# Side-chain replacements in a nanobody against a HEPN domain protein

The target is a HEPN domain-containing protein from Umezawaea.

Target sequence: MDSATATAIQDEVAERLVFANGLLSAVRLPGGIWPRCCVWLLRTALERTVSAVLRSHDEPDTSPRTDLLTLPLYADPRIASATSRLWEALTRVANHQDYELAPTAAELRKWHTEAVRTTTALFAEVDTAAR

Starting nanobody (VHH), numbered sequentially along the chain: EVQLQASGGGFVQPGGSLRLSCAASGATSNNFNAGWFRQAPGKEREFVSAINLLIGDVHYYADSVKGRFTISRDNSKNTVYLQMNSLRAEDTATYYCAWSLGFNFPKNPDYWGQGTQVTVSS

This is the structural model for those sequences.
């Protein structure tokens, strides 16, 4: 994966995390679709980041779930595990029909913090590999 | 679009402390990382510290300043701070704050402030 492509992916991930922060920082947090939008932003930020790590190591394109299973080969196992747990939590919320209430603001802030930490750590792996 | 004002430099004796401030104005809501660089006369600019603007407990330090310098932020003021303790003569430099829209910090920050001079001398 070339440097320009890696930079573009990093810019996209940062934009998603910034936008999610904006949703979480709004004075009023109405019900409805904004919590699911926040979940989508965080999940896709993780997916893009994990894919970038694997593509920088010449792994083929696969599904997010398969990429997460492969991730420990190329990243700190603790970071890989934290990333997988976060992705599963976000995916359950995104797919769950019975989730009667949107995630709380506190849950979303916790997941946003975790997403910033894991993407930051994972992109540090990409920058080191991309010399 | 983002304008940065660094302040808080000055003259201090070895072992002393200073606190630098970097206030951002303009289109600041899209910024991701911020931090500090320094440049001593005749030397290349070097990274000092960075902090994530979305979550303040994601931060980084150059090895030369770990344990002595602390970076922090106040998002309500769009300001990043560098608390410099146990200052040494080798910390003498012009300190520059920088802001970034993405993960490109510290490699290629998007915005730079004017420098503020820190002089540590007996």
């Amino acid at each position: 994966m070339d440097s320009a492509t890696a930079t573009a992916i990093q810019d996209e991930v940062a934009e998603r995390l910034v936008f999610a922060n904006g949703l979480l920082s709004a004075v009023r947090l109405p019900g409805g679709i904004w919590p699911r939008c926040c979940v989508w932003l965080l999940r896709t930020a993780l997916e893009r980041t994990v894919s970038a790590v694997l593509r920088s190591h010449d792994e083929p394109d696969t599904s997010p779930r398969t990429d997460l299973l492969t991730l420990p080969l190329y990243a700190d196992p603790r970071i890989a595990s934290a990333t997988s747990r976060l992705w599963e939590a976000l995916t359950r919320v995104a797919n769950h029909q019975d989730y009667e209430l949107a995630p709380t603001a506190a849950e979303l802030r916790k997941w946003h913090t975790e997403a910033v930490r894991t993407t930051t750590a994972l992109f540090a792996e990409v920058d080191t590999a991309a010399r | 679009e983002v304008q940065l004002q660094a302040s808080g430099g000055g003259f201090v004796q070895p072992g002393g402390s200073l606190r630098l401030s970097c206030a951002a104005s303009g289109a600041t809501s899209n910024n991701f990382n911020a931090g500090w660089f320094r440049q001593a006369p005749g030397k290349e600019r070097e990274f000092v510290s960075a902090i994530n603007l979305l979550i303040g407990d994601v931060h980084y330090y150059a090895d030369s300043v770990k344990g002595r310098f602390t970076i922090s932020r106040d998002n309500s003021k769009n300001t990043v701070y560098l608390q410099m303790n146990s200052l040494r003569a080798e910390d003498t430099a012009t300190y520059y704050c920088a802001w970034s829209l993405g993960f490109n910090f510290p490699k290629n920050p998007d915005y730079w402030g004017q420098g503020t001079q820190v002089t540590v001398s007996s």

All structures and outcomes here come from computational prediction, and none from measurement.

## Trial 1

With F to L at position 32 and N to D at position 52, the nanobody is predicted to be a far weaker binder than the starting design, which remains the baseline. Originally, F32 in CDR1 rests against target A14 and L17, and N52 in CDR2 against target V116. The variant has no reliable pose. Losing the ring or placing a charge beside valine could each be responsible.

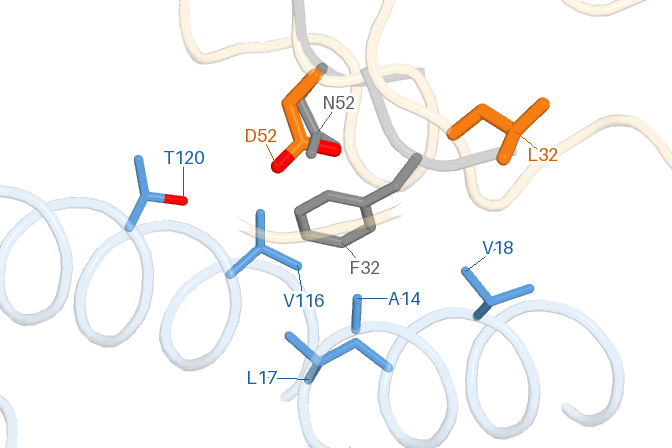
The replacements at positions 32 and 52 are overlaid on the baseline pose, with old side chains gray, new ones orange, and target A14, L17, V18, V116 and T120 blue. Each close-up shows one of several predicted models, with close polar atoms joined by dashes; only those that persist from model to model count as bonds in the text.

## Trial 2

The replacement D to L at position 57 greatly hurts predicted binding. Binder D57 forms a salt bridge with target R117, which leucine cannot do, and the variant is not placed with confidence. Charge or polarity probably matters here, and D57 stays.

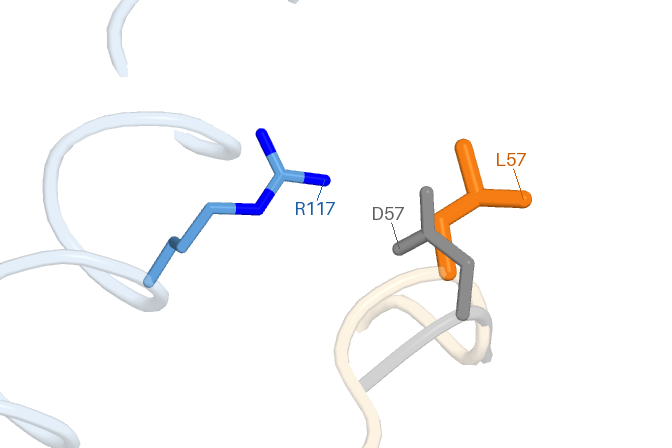
D to L at position 57 is shown with target R117.

## Trial 3

Given V to I at position 58, the nanobody is expected to bind more readily. In CDR2, V58 touches target R117, whereas I58 also reaches V116. The extra carbon plausibly extends the nonpolar packing, although binder Y60 loses its contact with target T120. This variant becomes the baseline.

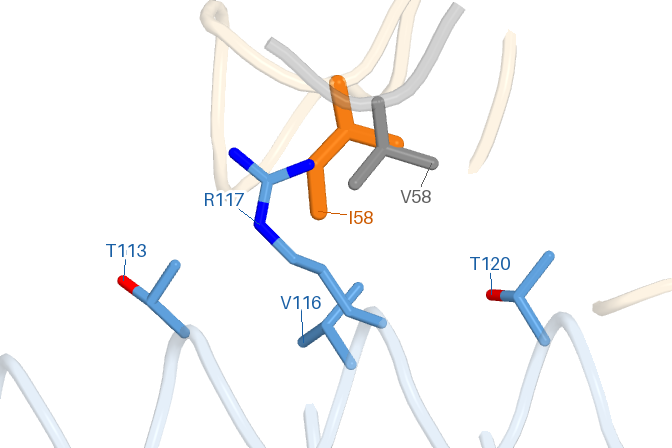
V to I at position 58 is shown with target T113, V116, R117 and T120.

## Trial 4

Combining F to A at position 32 with I to L at position 58 gives a far weaker predicted binder. In the baseline, F32 covers target A14 and L17, and I58 meets target V116 and R117. No dependable pose emerges for the variant. Removal of the ring is a likely cause, though it is not tested alone, and neither replacement is kept.

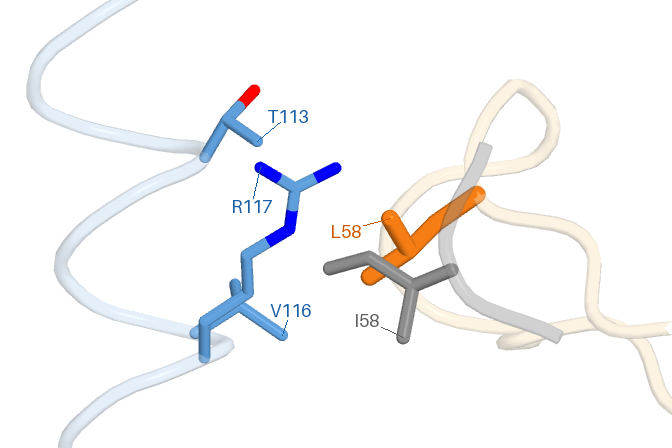
I to L at position 58 is shown with target T113, V116 and R117.

## Trial 5

Together, I to R at position 55 and K to T at position 107 severely hurt modelled binding. Baseline I55 lies against target T113 and V116, while binder K107 sits near the like charge of target R131. The variant cannot be positioned reliably. A long, charged arginine may fit the small patch at V116 poorly, outweighing any relief of repulsion. The baseline stands.

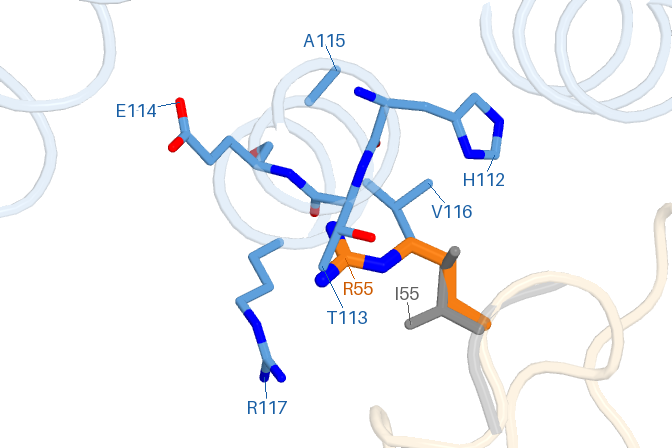
I to R at position 55 is overlaid on the baseline pose beside target H112 through R117.

## Trial 6

After N to A at position 31 and I to V at position 55, the nanobody is predicted to bind more readily. Binder N31 only grazes target V18, and A31 makes no lasting contact. V55 keeps the packing that I55 has with target T113 and V116, so a smaller branched side chain appears sufficient. The contacts do not explain the gain, and both replacements enter the baseline.

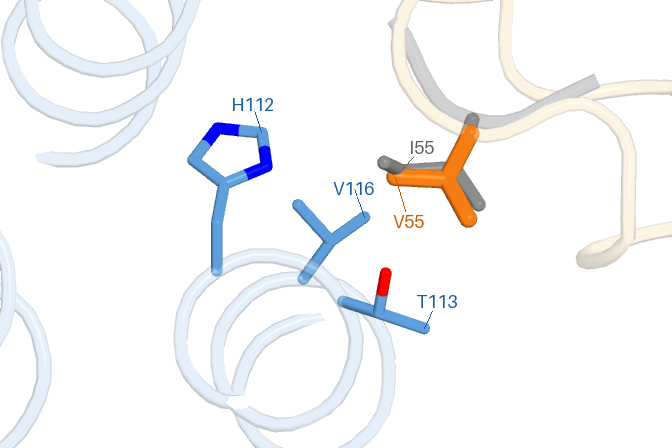
I to V at position 55 is shown with target H112, T113 and V116.

## Trial 7

The variant with S to G at position 29 and G to L at position 102 is computed to be a much weaker binder. Position 29 brushes target V18 either way. In CDR3, G102 skims target A14, whereas L102 presses against target D11. Elsewhere, binder D57 regains a salt bridge to target R117, and binder N104 adds a hydrogen bond to target D127. These gains leave the decline unexplained, although leucine may unfavorably shield the D11 carboxylate from water. Both replacements are dropped.

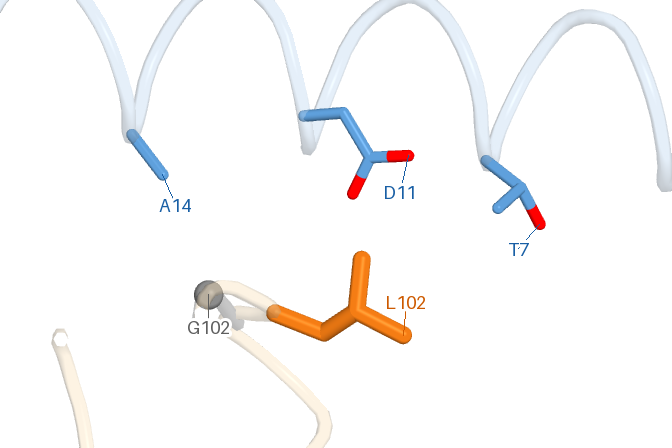
G to L at position 102 is shown with target T7, D11 and A14.

## Trial 8

The pair S to I at position 100 and F to Y at position 103 leaves predicted binding about the same. Neither residue at 100 steadily contacts the target. Y103, like F103, nestles among target Q10, V13, A14, T119, T120 and F123, and it adds a hydrogen bond to T119. Binder D57 also pairs with target R117. The cost of stripping water from these polar groups may offset their new bonds. The baseline is unchanged.

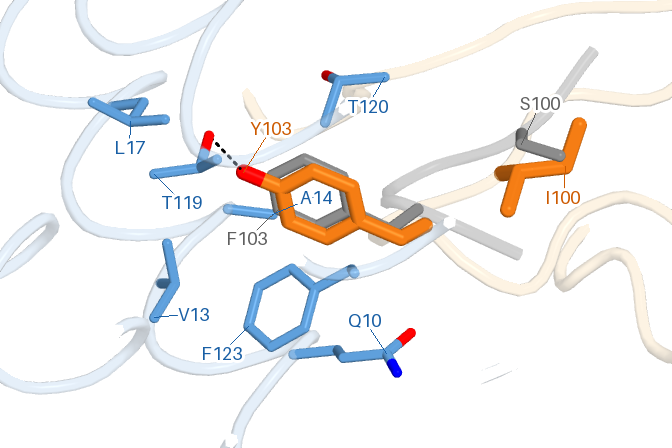
The replacements at positions 100 and 103 are shown with target Q10, V13, A14, L17, T119, T120 and F123.

## Trial 9

With F to R at position 103, the nanobody is expected to bind far less readily. The baseline ring spans two helical stretches of the target, including V13, A14 and F123, while the arginine variant has no credible pose. This largely nonpolar site apparently suits an aromatic ring much better than a flexible, charged chain. F103 is retained.

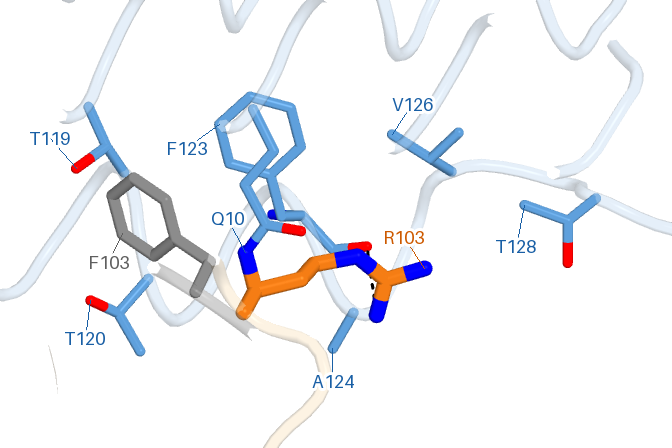
F to R at position 103 is shown with target residues including Q10, T119, T120 and F123.

## Trial 10

The variant carrying S to D at position 29 is predicted to be about as effective a binder as the baseline. Both side chains make only glancing contact with target V18, so the added charge probably remains in water. The replacement is not adopted.

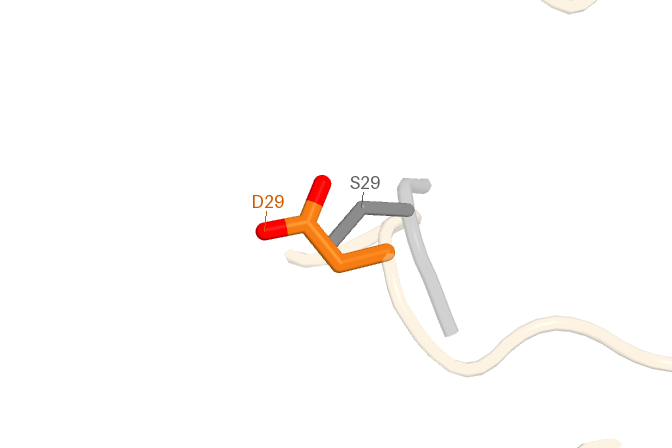
S to D at position 29 is shown, with no target residue near enough to draw.

## Trial 11

Pairing I to L at position 58 with G to S at position 102 helps predicted binding. L58 keeps contact with target R117 but gives up V116. Where G102 only grazes target A14, S102 hydrogen bonds to the backbone of target Q10 and to D11, against which it also packs. Binder K107 gains a salt bridge with target D127.

A small hydroxyl side chain plausibly suits this polar spot better than glycine, which has no side chain, or the bulky leucine of trial 7. Neither replacement is isolated, however, and both join the baseline. The tolerance of L58 here also points toward A32 as the problem in trial 4.

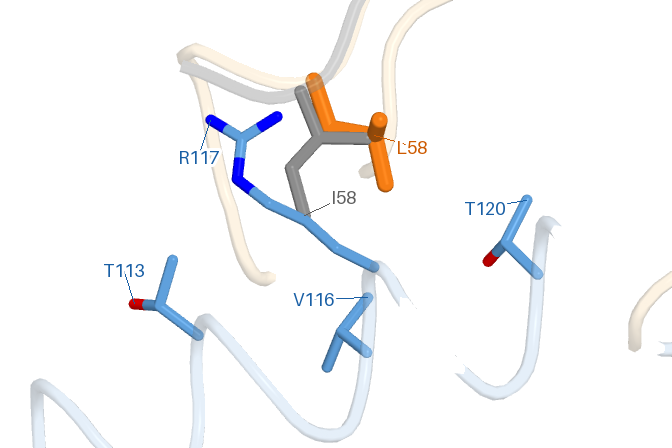
I to L at position 58 is shown with target T113, V116, R117 and T120.

## Trial 12

After T to V at position 28, the nanobody is modelled to bind much as before. Neither side chain holds a steady contact with the target, which may be why exchanging a hydroxyl for a methyl matters little. The baseline keeps T28.

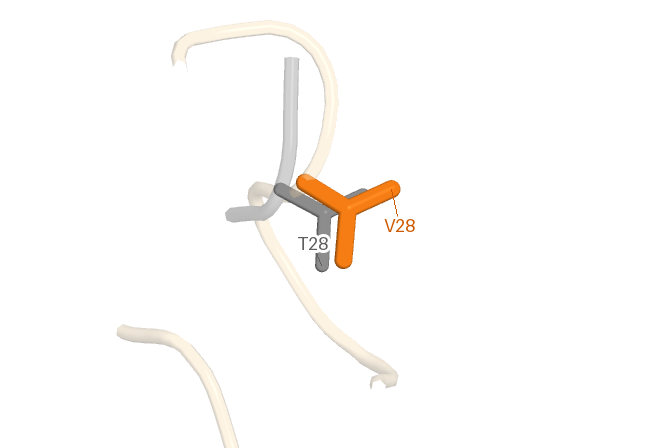
T to V at position 28 is shown, with no target residue within drawing range.

## Trial 13

With N to T at position 30 and F to Y at position 103, the variant is a roughly equal binder in prediction. Position 30 stays at the fringe of target V18. Y103 preserves the ring's packing and again hydrogen bonds to target T119, without evident benefit. Neither replacement is carried forward.

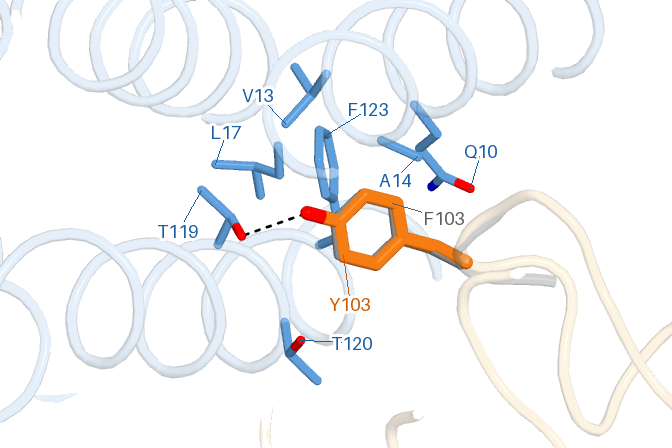
F to Y at position 103 is shown with target Q10, V13, A14, L17, T119, T120 and F123.

## Trial 14

Applied to the current baseline, F to L at position 32 and N to D at position 52 sharply hurt predicted binding. F32 still lies on target A14 and L17, but N52 now scarcely reaches target V116. As in trial 1, no trustworthy pose results, suggesting that the intervening gains cannot compensate for this pair. The baseline holds.

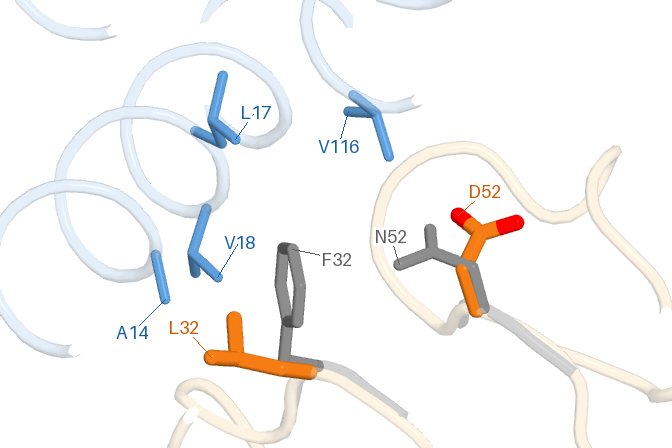
The replacements at positions 32 and 52 are overlaid on the baseline pose with target A14, L17, V18 and V116.

## Trial 15

Given S to G at position 29 and D to E at position 57, the nanobody is expected to bind about as before. Position 29 remains in marginal contact with target V18, as does position 57 with target R117. Unlike leucine in trial 2, glutamate preserves the negative charge, which may explain its tolerance. The result also suggests that L102, rather than G29, drives the loss in trial 7. Neither replacement is kept.

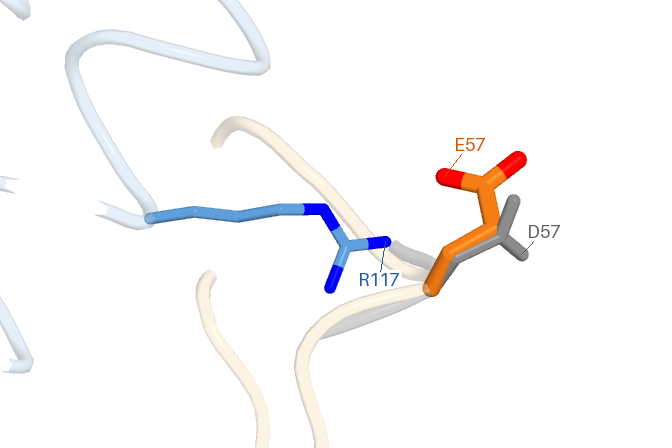
D to E at position 57 is shown with target R117.

## Trial 16

Combining F to L at position 32 with L to R at position 54 yields a far weaker predicted binder. Baseline F32 contacts target A14 and L17, and L54 fits against target L17, V18, N21 and H112. The variant's placement is uncertain. Ring loss and added charge could each disrupt this shared hydrophobic patch, and the baseline is retained.

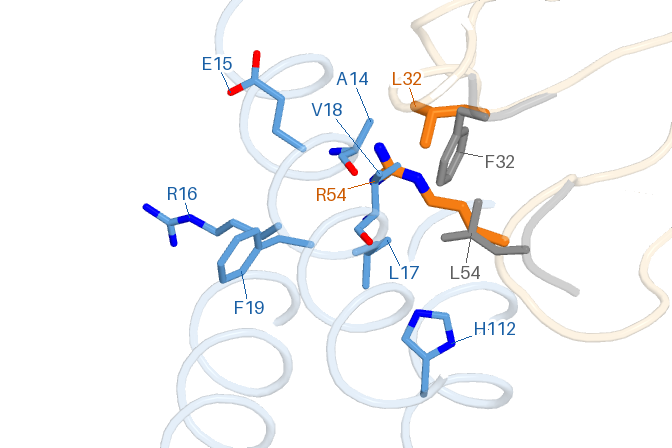
The replacements at positions 32 and 54 are overlaid on the baseline pose with target A14 through F19 and H112.

## Final design and target preferences

The best design is that of trial 11: EVQLQASGGGFVQPGGSLRLSCAASGATSNAFNAGWFRQAPGKEREFVSAINLLVGDLHYYADSVKGRFTISRDNSKNTVYLQMNSLRAEDTATYYCAWSLSFNFPKNPDYWGQGTQVTVSS

It carries N to A at position 31, I to V at position 55, V to L at position 58 (by way of isoleucine) and G to S at position 102. Its interface is modelled with confidence, and its predicted binding is far better than that of the starting design.

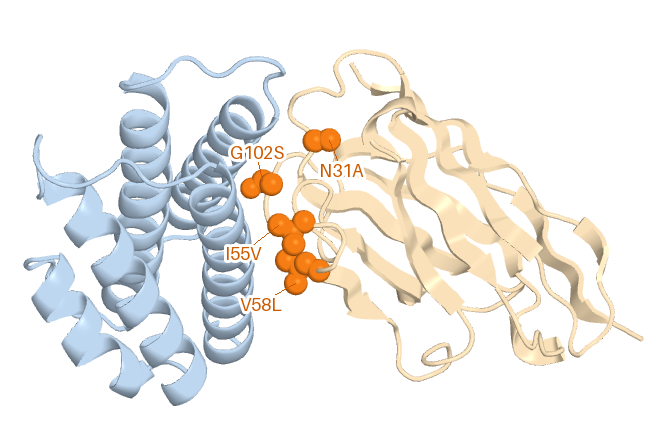
The final complex is shown with the target pale blue, the binder pale orange and side chains that differ from the start as orange spheres.

The predictions favor a hydrophobic core on the binder: phenylalanine or tyrosine at 103 against target V13, A14 and F123, with F32 and L54 around target L17. Branched aliphatic residues at 55 and 58 cover target T113, V116 and R117. Around this core, they favor serine at 102 for target Q10 and D11, an acidic residue at 57 near target R117, and lysine at 107 opposite target D127. Binder positions 28 to 30 appear tolerant of the replacements tried.

The predictions disfavor arginine at 103 and leucine at 57. On the less certain evidence of paired replacements, they also disfavor losing the ring at 32, adding charge at 52, 54 or 55, and placing a bulky nonpolar side chain at 102.